Researcher: One aspartate on a helix of our target, a phage protein, meets all three binding loops of the starting nanobody. Numbering runs sequentially along each chain, not by an antibody scheme.

Target: MIINFEGLKNIVSVVDVIEKYLDLHKCGANLKAYCPFHDERSASFFISQEKNIFKCFGCGVSGDAFKFLQEFKKISFTEAIQEIASMYNYPIEYDNNEEKEEKERLKEILAFANNLFKERILKEPIVLNYLNRRGIMSKKLFNLIKSI

Starting nanobody: QVQLVESGGGLVQTGGSLRLSCAASGRTISDYYMGWFRQAPGKEREFVSSISWKGYSTFYANSVKGRFTISRDNAKNTVYLQMNSLKAEDTAVYYCAALSPGLLRSTNPSNYAYWGQGTQVTVSS

Predicted starting complex, target first:
Amino acid sequence: MIINFEGLKNIVSVVDVIEKYLDLHKCGANLKAYCPFHDERSASFFISQEKNIFKCFGCGVSGDAFKFLQEFKKISFTEAIQEIASMYNYPIEYDNNEEKEEKERLKEILAFANNLFKERILKEPIVLNYLNRRGIMSKKLFNLIKSI
Amino acid sequence: QVQLVESGGGLVQTGGSLRLSCAASGRTISDYYMGWFRQAPGKEREFVSSISWKGYSTFYANSVKGRFTISRDNAKNTVYLQMNSLKAEDTAVYYCAALSPGLLRSTNPSNYAYWGQGTQVTVSS
Repeated sequence: MIINFEGLKNIVSVVDVIEKYLDLHKCGANLKAYCPFHDERSASFFISQEKNIFKCFGCGVSGDAFKFLQEFKKISFTEAIQEIASMYNYPIEYDNNEEKEEKERLKEILAFANNLFKERILKEPIVLNYLNRRGIMSKKLFNLIKSI
Repeated sequence: QVQLVESGGGLVQTGGSLRLSCAASGRTISDYYMGWFRQAPGKEREFVSSISWKGYSTFYANSVKGRFTISRDNAKNTVYLQMNSLKAEDTAVYYCAALSPGLLRSTNPSNYAYWGQGTQVTVSS
């Protein structure tokens, strides 16, 4: 879980992020563009720098910079946070518990696979060549080898 | 590589105005967020203002809000800083800088890839 999201949210500008992807035009105190989320012949996608949000009056999609990126690139909220953080050189901090549990689980899978490979790798040249080329063991590869 | 040259500095009285220019060469600045920093003697270089690629987004340090205005003219490959209502504490060497590619708005000098040589601004009472 990302624990420093609020710090990132406070520095992110919706205009900065959207300007990377869309052609913007001044419209009074706001900016406008053609909406990327539906087909239209007139610009109905508005960005408010003061409120730090966008809204399309044509299709109703609205939100902040993270919502924009999620919809525009078809990515998860966590992926949008990671991508926007890189644009601001913002160091993301995670809650270690979930990552630690996954790392320990991966270590157990790799240790089990290593024992299987010590017994079989000397006898299976094609497996050795494949593993040597990849340098790592995936769960799917382990299951495939096990089925032989 | 971007080369940046500041101009327009000088001596001005308190309450006066000054306009700084930052002429770029080597590459167009239309692909860069641009910023102004300043450094008073014995102090660290501090953020003044920044402007996005096409100028739709501007950001100012609290100490200069309402008094300074950043702008850019990409056709002339130039960034400007209009400084009004100048105070003695505005006395510094002013630097133009280009933000590292791929980054957006930053107040951290280490995120800027190209720097000018600076222009002196002195505000006298």

Modeller: That is target D16, contacted by binder Y33 in CDR1, S57 in CDR2, and L104 and R105 in CDR3. All structures and binding outcomes here are computed, not measured. Each design is built on the best so far, the reference, and compared with it.

Researcher: Binder K54 and R105 form salt bridges with target D23 and D16, while L104 lies against target D16, V17, M87 and Y88. Tell me whether K54L+L104F+R105W affects binding.

Modeller: It seems to: predicted binding weakens sharply, and no reliable pose emerges. Losing both salt bridges to this acidic patch is a plausible cause.

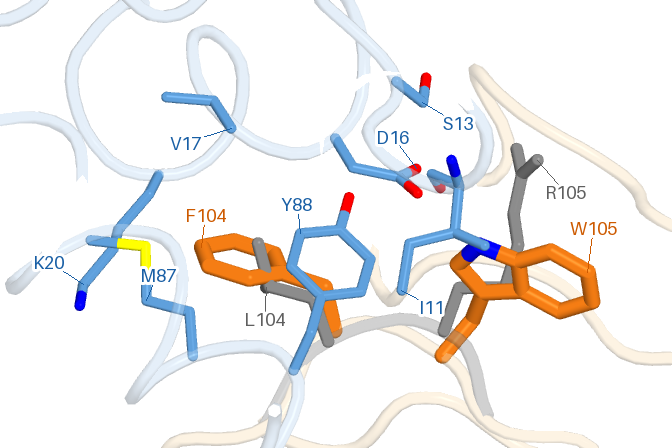
L104F and R105W on the earlier pose, with old side chains gray, new ones orange, and target residues including D16, M87 and Y88 blue. The close-ups each come from a single predicted structure, whose polar contacts are dashed; the description keeps to bonds found in a majority of the models.

Researcher: Binder Y33 hydrogen-bonds to target D16, and L103 in CDR3 rests on target M87 and N89. Does Y33H+L103N bind more tightly or more loosely?

Modeller: Far more loosely, by prediction, with no clear placement. Histidine may fall short of D16, and asparagine gives up leucine's nonpolar surface.

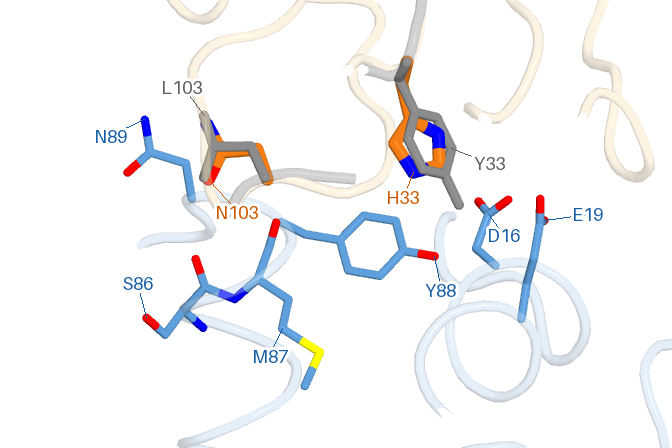
L103N and Y33H with target D16, M87 and N89.

Researcher: In CDR3, G102 only grazes target M87, while L104 packs there and bonds to it backbone to backbone. Would G102V+L104F tighten or loosen the grip?

Modeller: Tighten it, the model suggests, so this becomes the reference. V102 meets target F112, L116 and I121. F104 keeps leucine's contacts and adds target K20, and binder W53 now reaches target D16. Added nonpolar packing probably helps, though neither substitution can be credited alone.

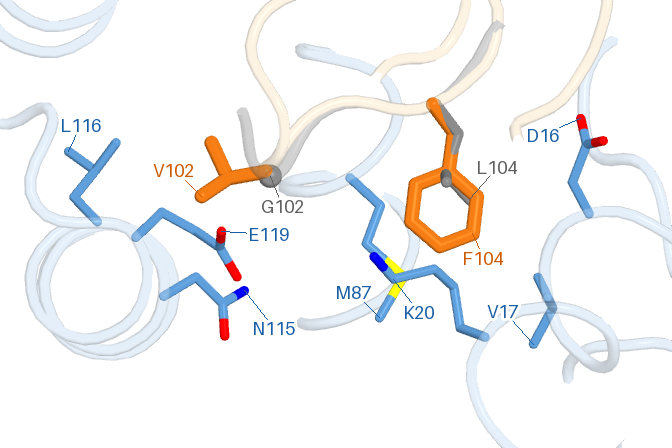
L104F and G102V near target K20, M87 and L116, with the old binder laid onto the new pose.

Researcher: Binder F104 now spans target D16, V17, K20, M87 and Y88, and N111 in CDR3 hydrogen-bonds to target N89. Is F104N+N111L going to bind worse?

Modeller: Yes, much worse in the prediction, with an uncertain pose. Asparagine may suit that partly greasy patch poorly, and leucine's side chain cannot bond to N89.

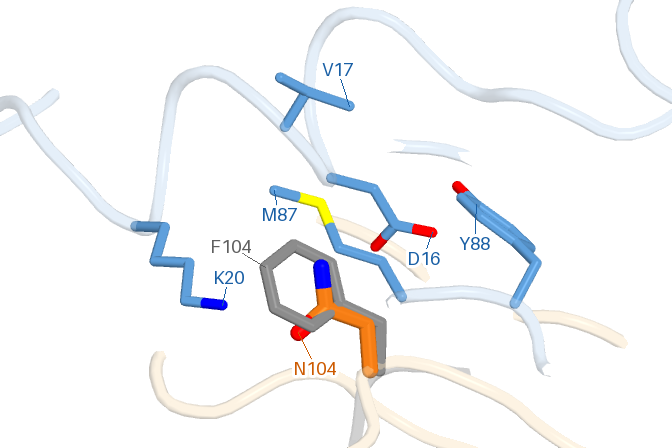
F104N with target V17, M87 and Y88.

Researcher: K54 in CDR2 pairs with target D23. In CDR3, S100 brushes target I126 and S110 has no lasting contact. Does K54N+S100V+S110V retain less affinity?

Modeller: Yes, far less predicted affinity, and no dependable pose. The lost charge is one suspect, though two branched valines could also reshape CDR3.

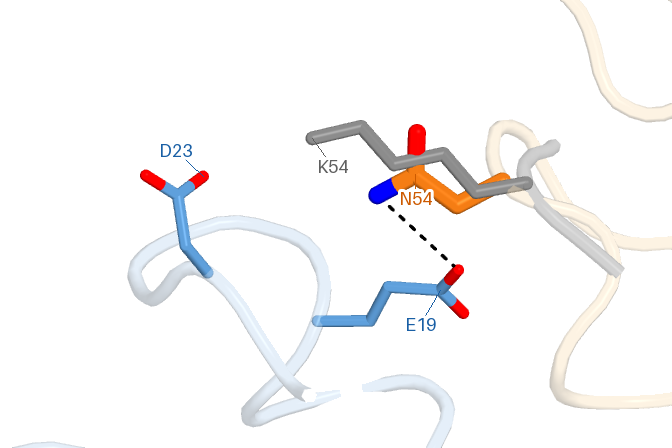
K54N with target E19 and D23.

Researcher: W53 in CDR2 covers target D16, E19 and K20, and binder R105 pairs with D16. Tell me whether W53E+R105V affects binding.

Modeller: It seems to: computed binding weakens greatly, leaving the pose unresolved. Adding an acid and removing a base probably creates repulsion at this acidic helix, besides sacrificing the broad ring.

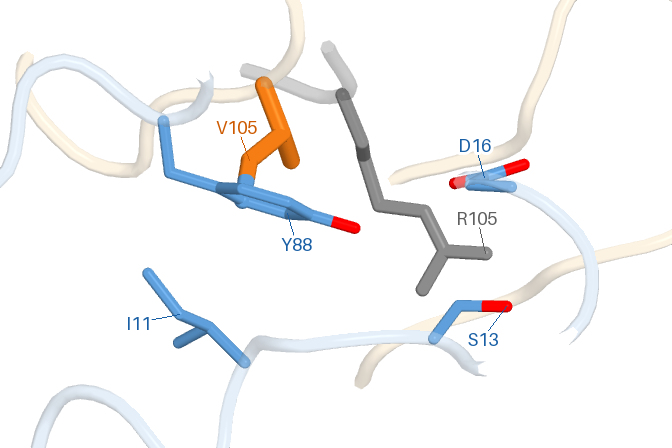
R105V with target I11, S13 and D16.

Researcher: Y56 in CDR2 lies on target E19, L24 and L31 and hydrogen-bonds to the L24 backbone. Binder S100 skims target I126, and F104 fills the patch around target M87. Does Y56F+S100Y+F104A bind more tightly or more loosely?

Modeller: More tightly, as modelled, and all three carry forward into the new reference. F56 keeps the packing without the hydrogen bond, and Y100 makes no steady contact. A104 touches target D16 and Y88 and keeps the backbone bond to M87, while binder K54 gains packing against target E19. The contacts don't readily explain the gain, though a smaller residue at 104 may let CDR2 settle closer.

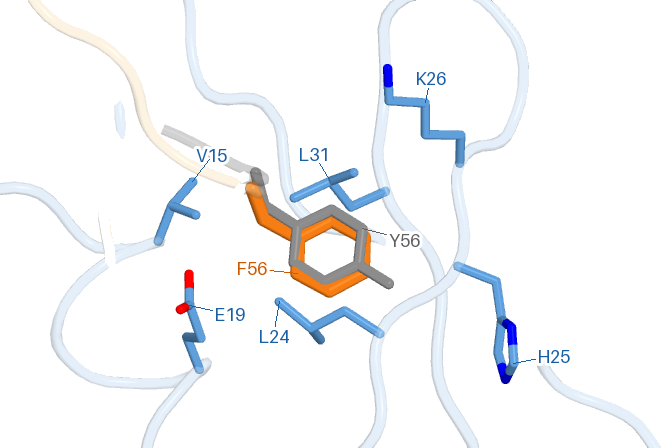
Y56F with target E19, L24 and L31.

Researcher: Binder W53 and K54 both hold target E19, K54 pairs with target D23, and R105 now bonds to the backbone of target I11. Would W53K+K54H+R105M tighten or loosen the grip?

Modeller: Loosen it greatly, according to the model, which finds no convincing pose. Lysine at 53 probably cannot make up for the lost ring and the charges at 54 and 105.

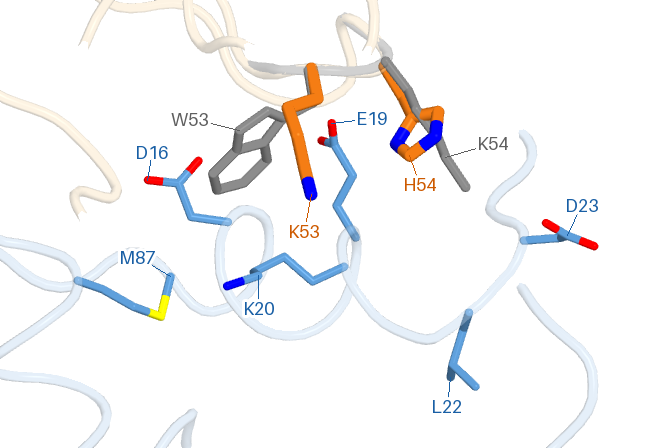
W53K and K54H on the earlier pose, with target E19, K20 and D23.

Researcher: Binder Y33 bonds to target D16, F56 lies on target E19, L24 and L31, and L103 on target M87 and N89. Is Y33F+F56L+L103A going to bind worse?

Modeller: Yes, it is predicted to be far worse, with no settled pose. Removing tyrosine's hydroxyl while shrinking two packing residues may weaken all three loops' hold.

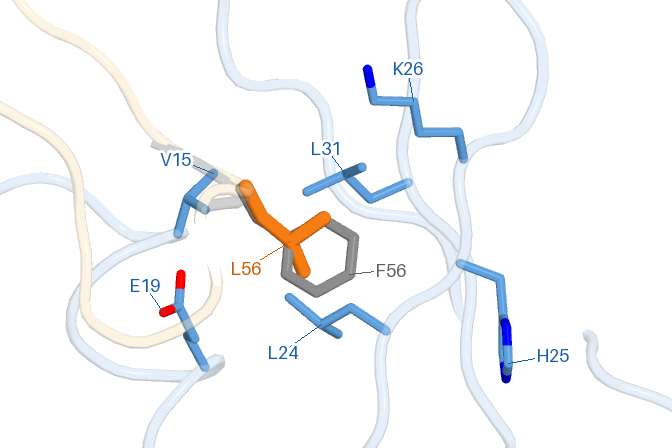
F56L on the earlier pose, with target E19, L24 and L31.

Researcher: Y33K+F56W+R105Y replaces the binder's partners for target D16, the L24 and L31 patch, and the I11 backbone. Does it retain less affinity?

Modeller: Yes, much less is expected, and its placement is unclear. Lysine could complement D16 in charge but lacks the ring, and tryptophan may crowd the leucines.

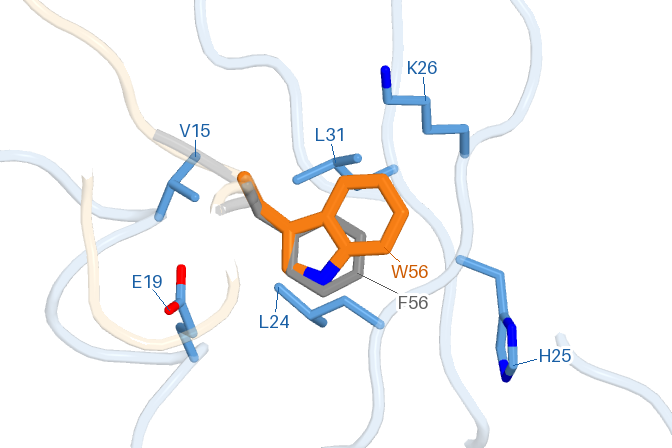
F56W on the earlier pose, with target L24, K26 and L31.

Researcher: Binder K54 engages target E19 and D23, and N111 bonds to target N89. Tell me whether K54N+N111W affects binding.

Modeller: It seems to: modelled binding falls steeply, without a trustworthy pose. Both designs containing K54N fare badly, which suggests the salt bridge matters, but neither isolates it.

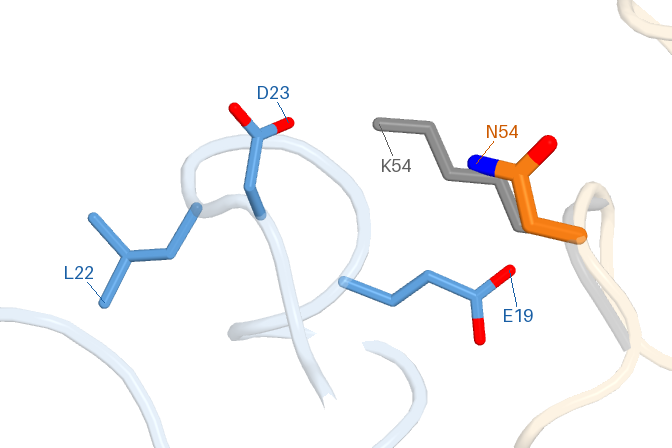
K54N on the earlier pose, with target E19, L22 and D23.

Researcher: Binder F56 rests on target E19, L24 and L31, and A104 on target D16 and Y88. F56Y+A104L restores the starting residue at both. Does it bind more tightly or more loosely?

Modeller: Far more loosely, in the prediction. Y56 regains its bond to target L24, L104 adds packing on target V17 and M87, and R105 again pairs with target D16. However, binder W53 loses its packing on D16 and backbone bond to target E19, and K54 its packing on E19. The larger side chains may shift CDR2 on the helix, costing more than they add.

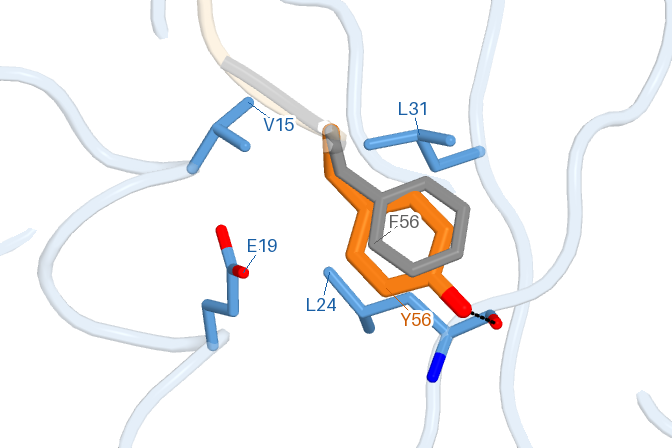
F56Y near target E19, L24 and L31, with the old binder laid onto the new pose.

Researcher: Binder Y33 and N111 bond to target D16 and N89, and F56 covers the target's leucine patch. Would Y33W+F56P+N111H tighten or loosen the grip?

Modeller: Loosen it severely, the model indicates, with no firm pose. Proline may distort CDR2, and tryptophan lacks the hydroxyl that tyrosine offers D16.

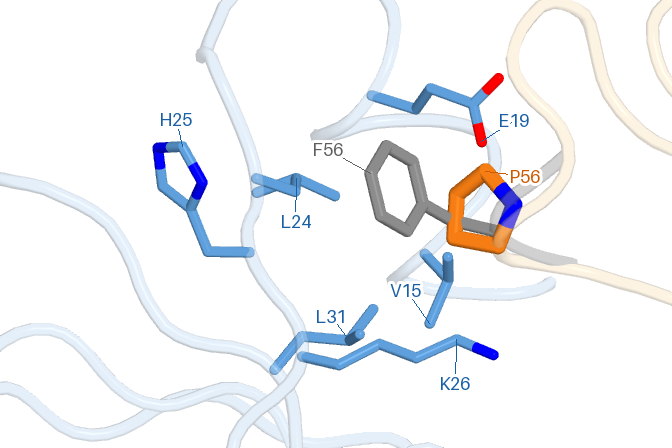
F56P on the earlier pose, with target E19, L24 and L31.

Researcher: Binder Y33 both packs against and bonds to target D16, while T58 in CDR2 hardly reaches target Q49. Is Y33R+T58V going to bind worse?

Modeller: Yes, far worse as computed, and the pose is doubtful. With T58 so peripheral, Y33R is the likelier cause: positive charge may be no substitute for tyrosine's shape.

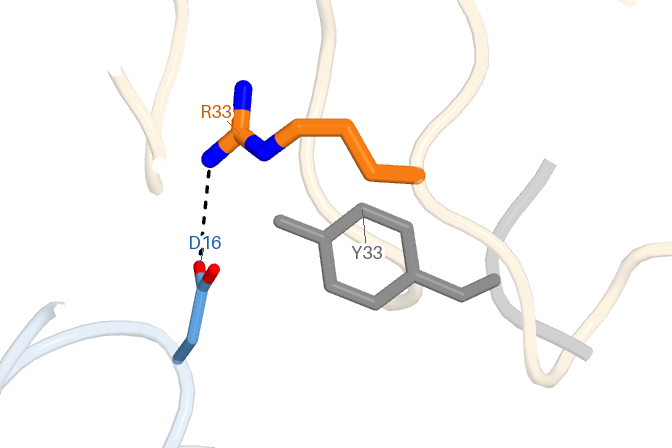
Y33R with target D16.

Researcher: S52 in CDR2 hydrogen-bonds to target E19, which binder F56 also touches. Does S52H+F56H retain less affinity?

Modeller: Yes, predicted affinity is much lower, with no reliable arrangement. Histidine may be too bulky at 52 and too polar for the leucines facing 56.

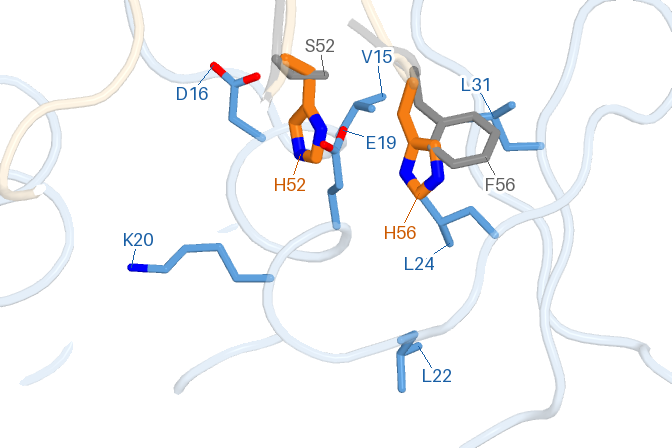
F56H and S52H on the earlier pose, with target E19, L24 and L31.

Researcher: Binder Y33 and S57 both bond to target D16, S57 also touches target V15, and T58 grazes target Q49. Tell me whether Y33H+S57I+T58K affects binding.

Modeller: It seems to: predicted binding weakens drastically, and the contacts are unresolved. Isoleucine has no hydroxyl and histidine is shorter than tyrosine, so D16 may lose both partners.

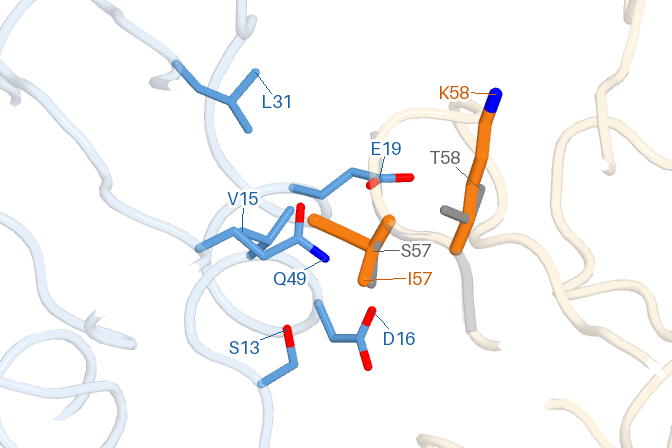
S57I and T58K with target V15, D16 and Q49.

Researcher: W53M+F56L+S57G changes the CDR2 residues lying on target D16, E19 and K20, on the leucine patch, and on V15 and D16. Does it bind more tightly or more loosely?

Modeller: Much more loosely, by prediction, with no definite pose. Both flat rings and a hydroxyl disappear, and glycine may make the loop too flexible.

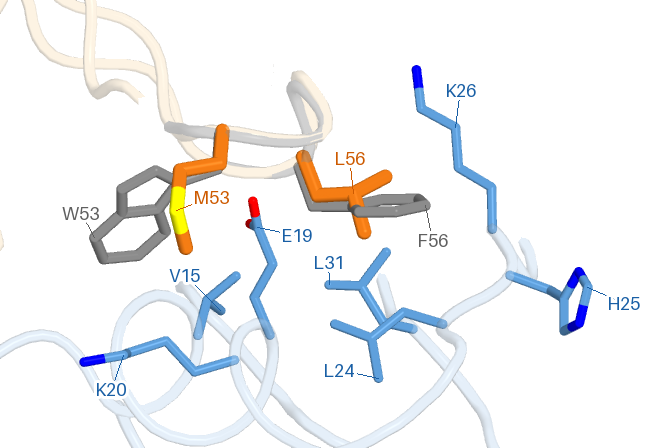
F56L and W53M on the earlier pose, with target E19, K20 and L24.

Researcher: Binder Y33 bonds to target D16, and in this reference V102 only brushes target K20 and M87. Would Y33H+V102L tighten or loosen the grip?

Modeller: Loosen it a great deal, as modelled, with no credible placement. Histidine again may miss D16, though the larger leucine could also disturb CDR3.

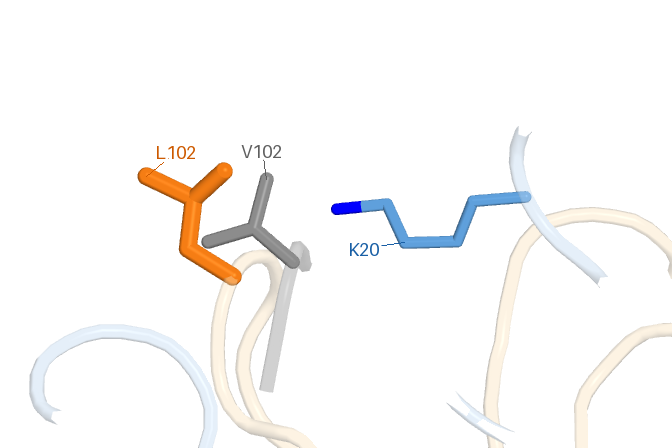
V102L on the earlier pose, with target K20.

Researcher: Which design comes out best overall?

Modeller: The one carrying Y56F+S100Y+G102V+L104A relative to the start. It is predicted to bind far better than the starting nanobody, and its interface is modelled with confidence.

Final nanobody: QVQLVESGGGLVQTGGSLRLSCAASGRTISDYYMGWFRQAPGKEREFVSSISWKGFSTFYANSVKGRFTISRDNAKNTVYLQMNSLKAEDTAVYYCAALYPVLARSTNPSNYAYWGQGTQVTVSS

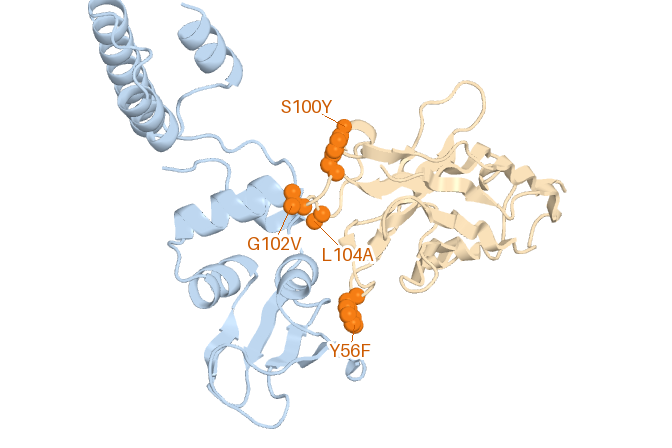
The whole final complex, with the target pale blue, the binder pale orange, and side chains that differ from the start as orange spheres.

Researcher: What does this target want from a binder?

Modeller: The predictions favor a close fit around its acidic helix. That means hydroxyls from binder Y33 and S57 for target D16, a small donor at S52 for target E19, a broad ring at W53 across the helix, and a positive K54 for target D23. Phenylalanine at binder 56 covers target L24 and L31, and together with alanine at 104 it does better than the tyrosine and leucine pair.

In CDR3, they favor nonpolar L103 against target M87 and N89, a backbone bond from 104 to M87, and hydrogen bonds from R105 and N111 to target I11 and N89. Binder Y100 and V102 arrive in improved designs but make little contact in the final pose.

They disfavor replacing binder Y33, stripping positive charge from opposite the acids, trading the CDR2 rings for aliphatic or polar side chains, and adding bulk that costs CDR2 its contacts. Every design combines substitutions, so each single-position preference remains an inference.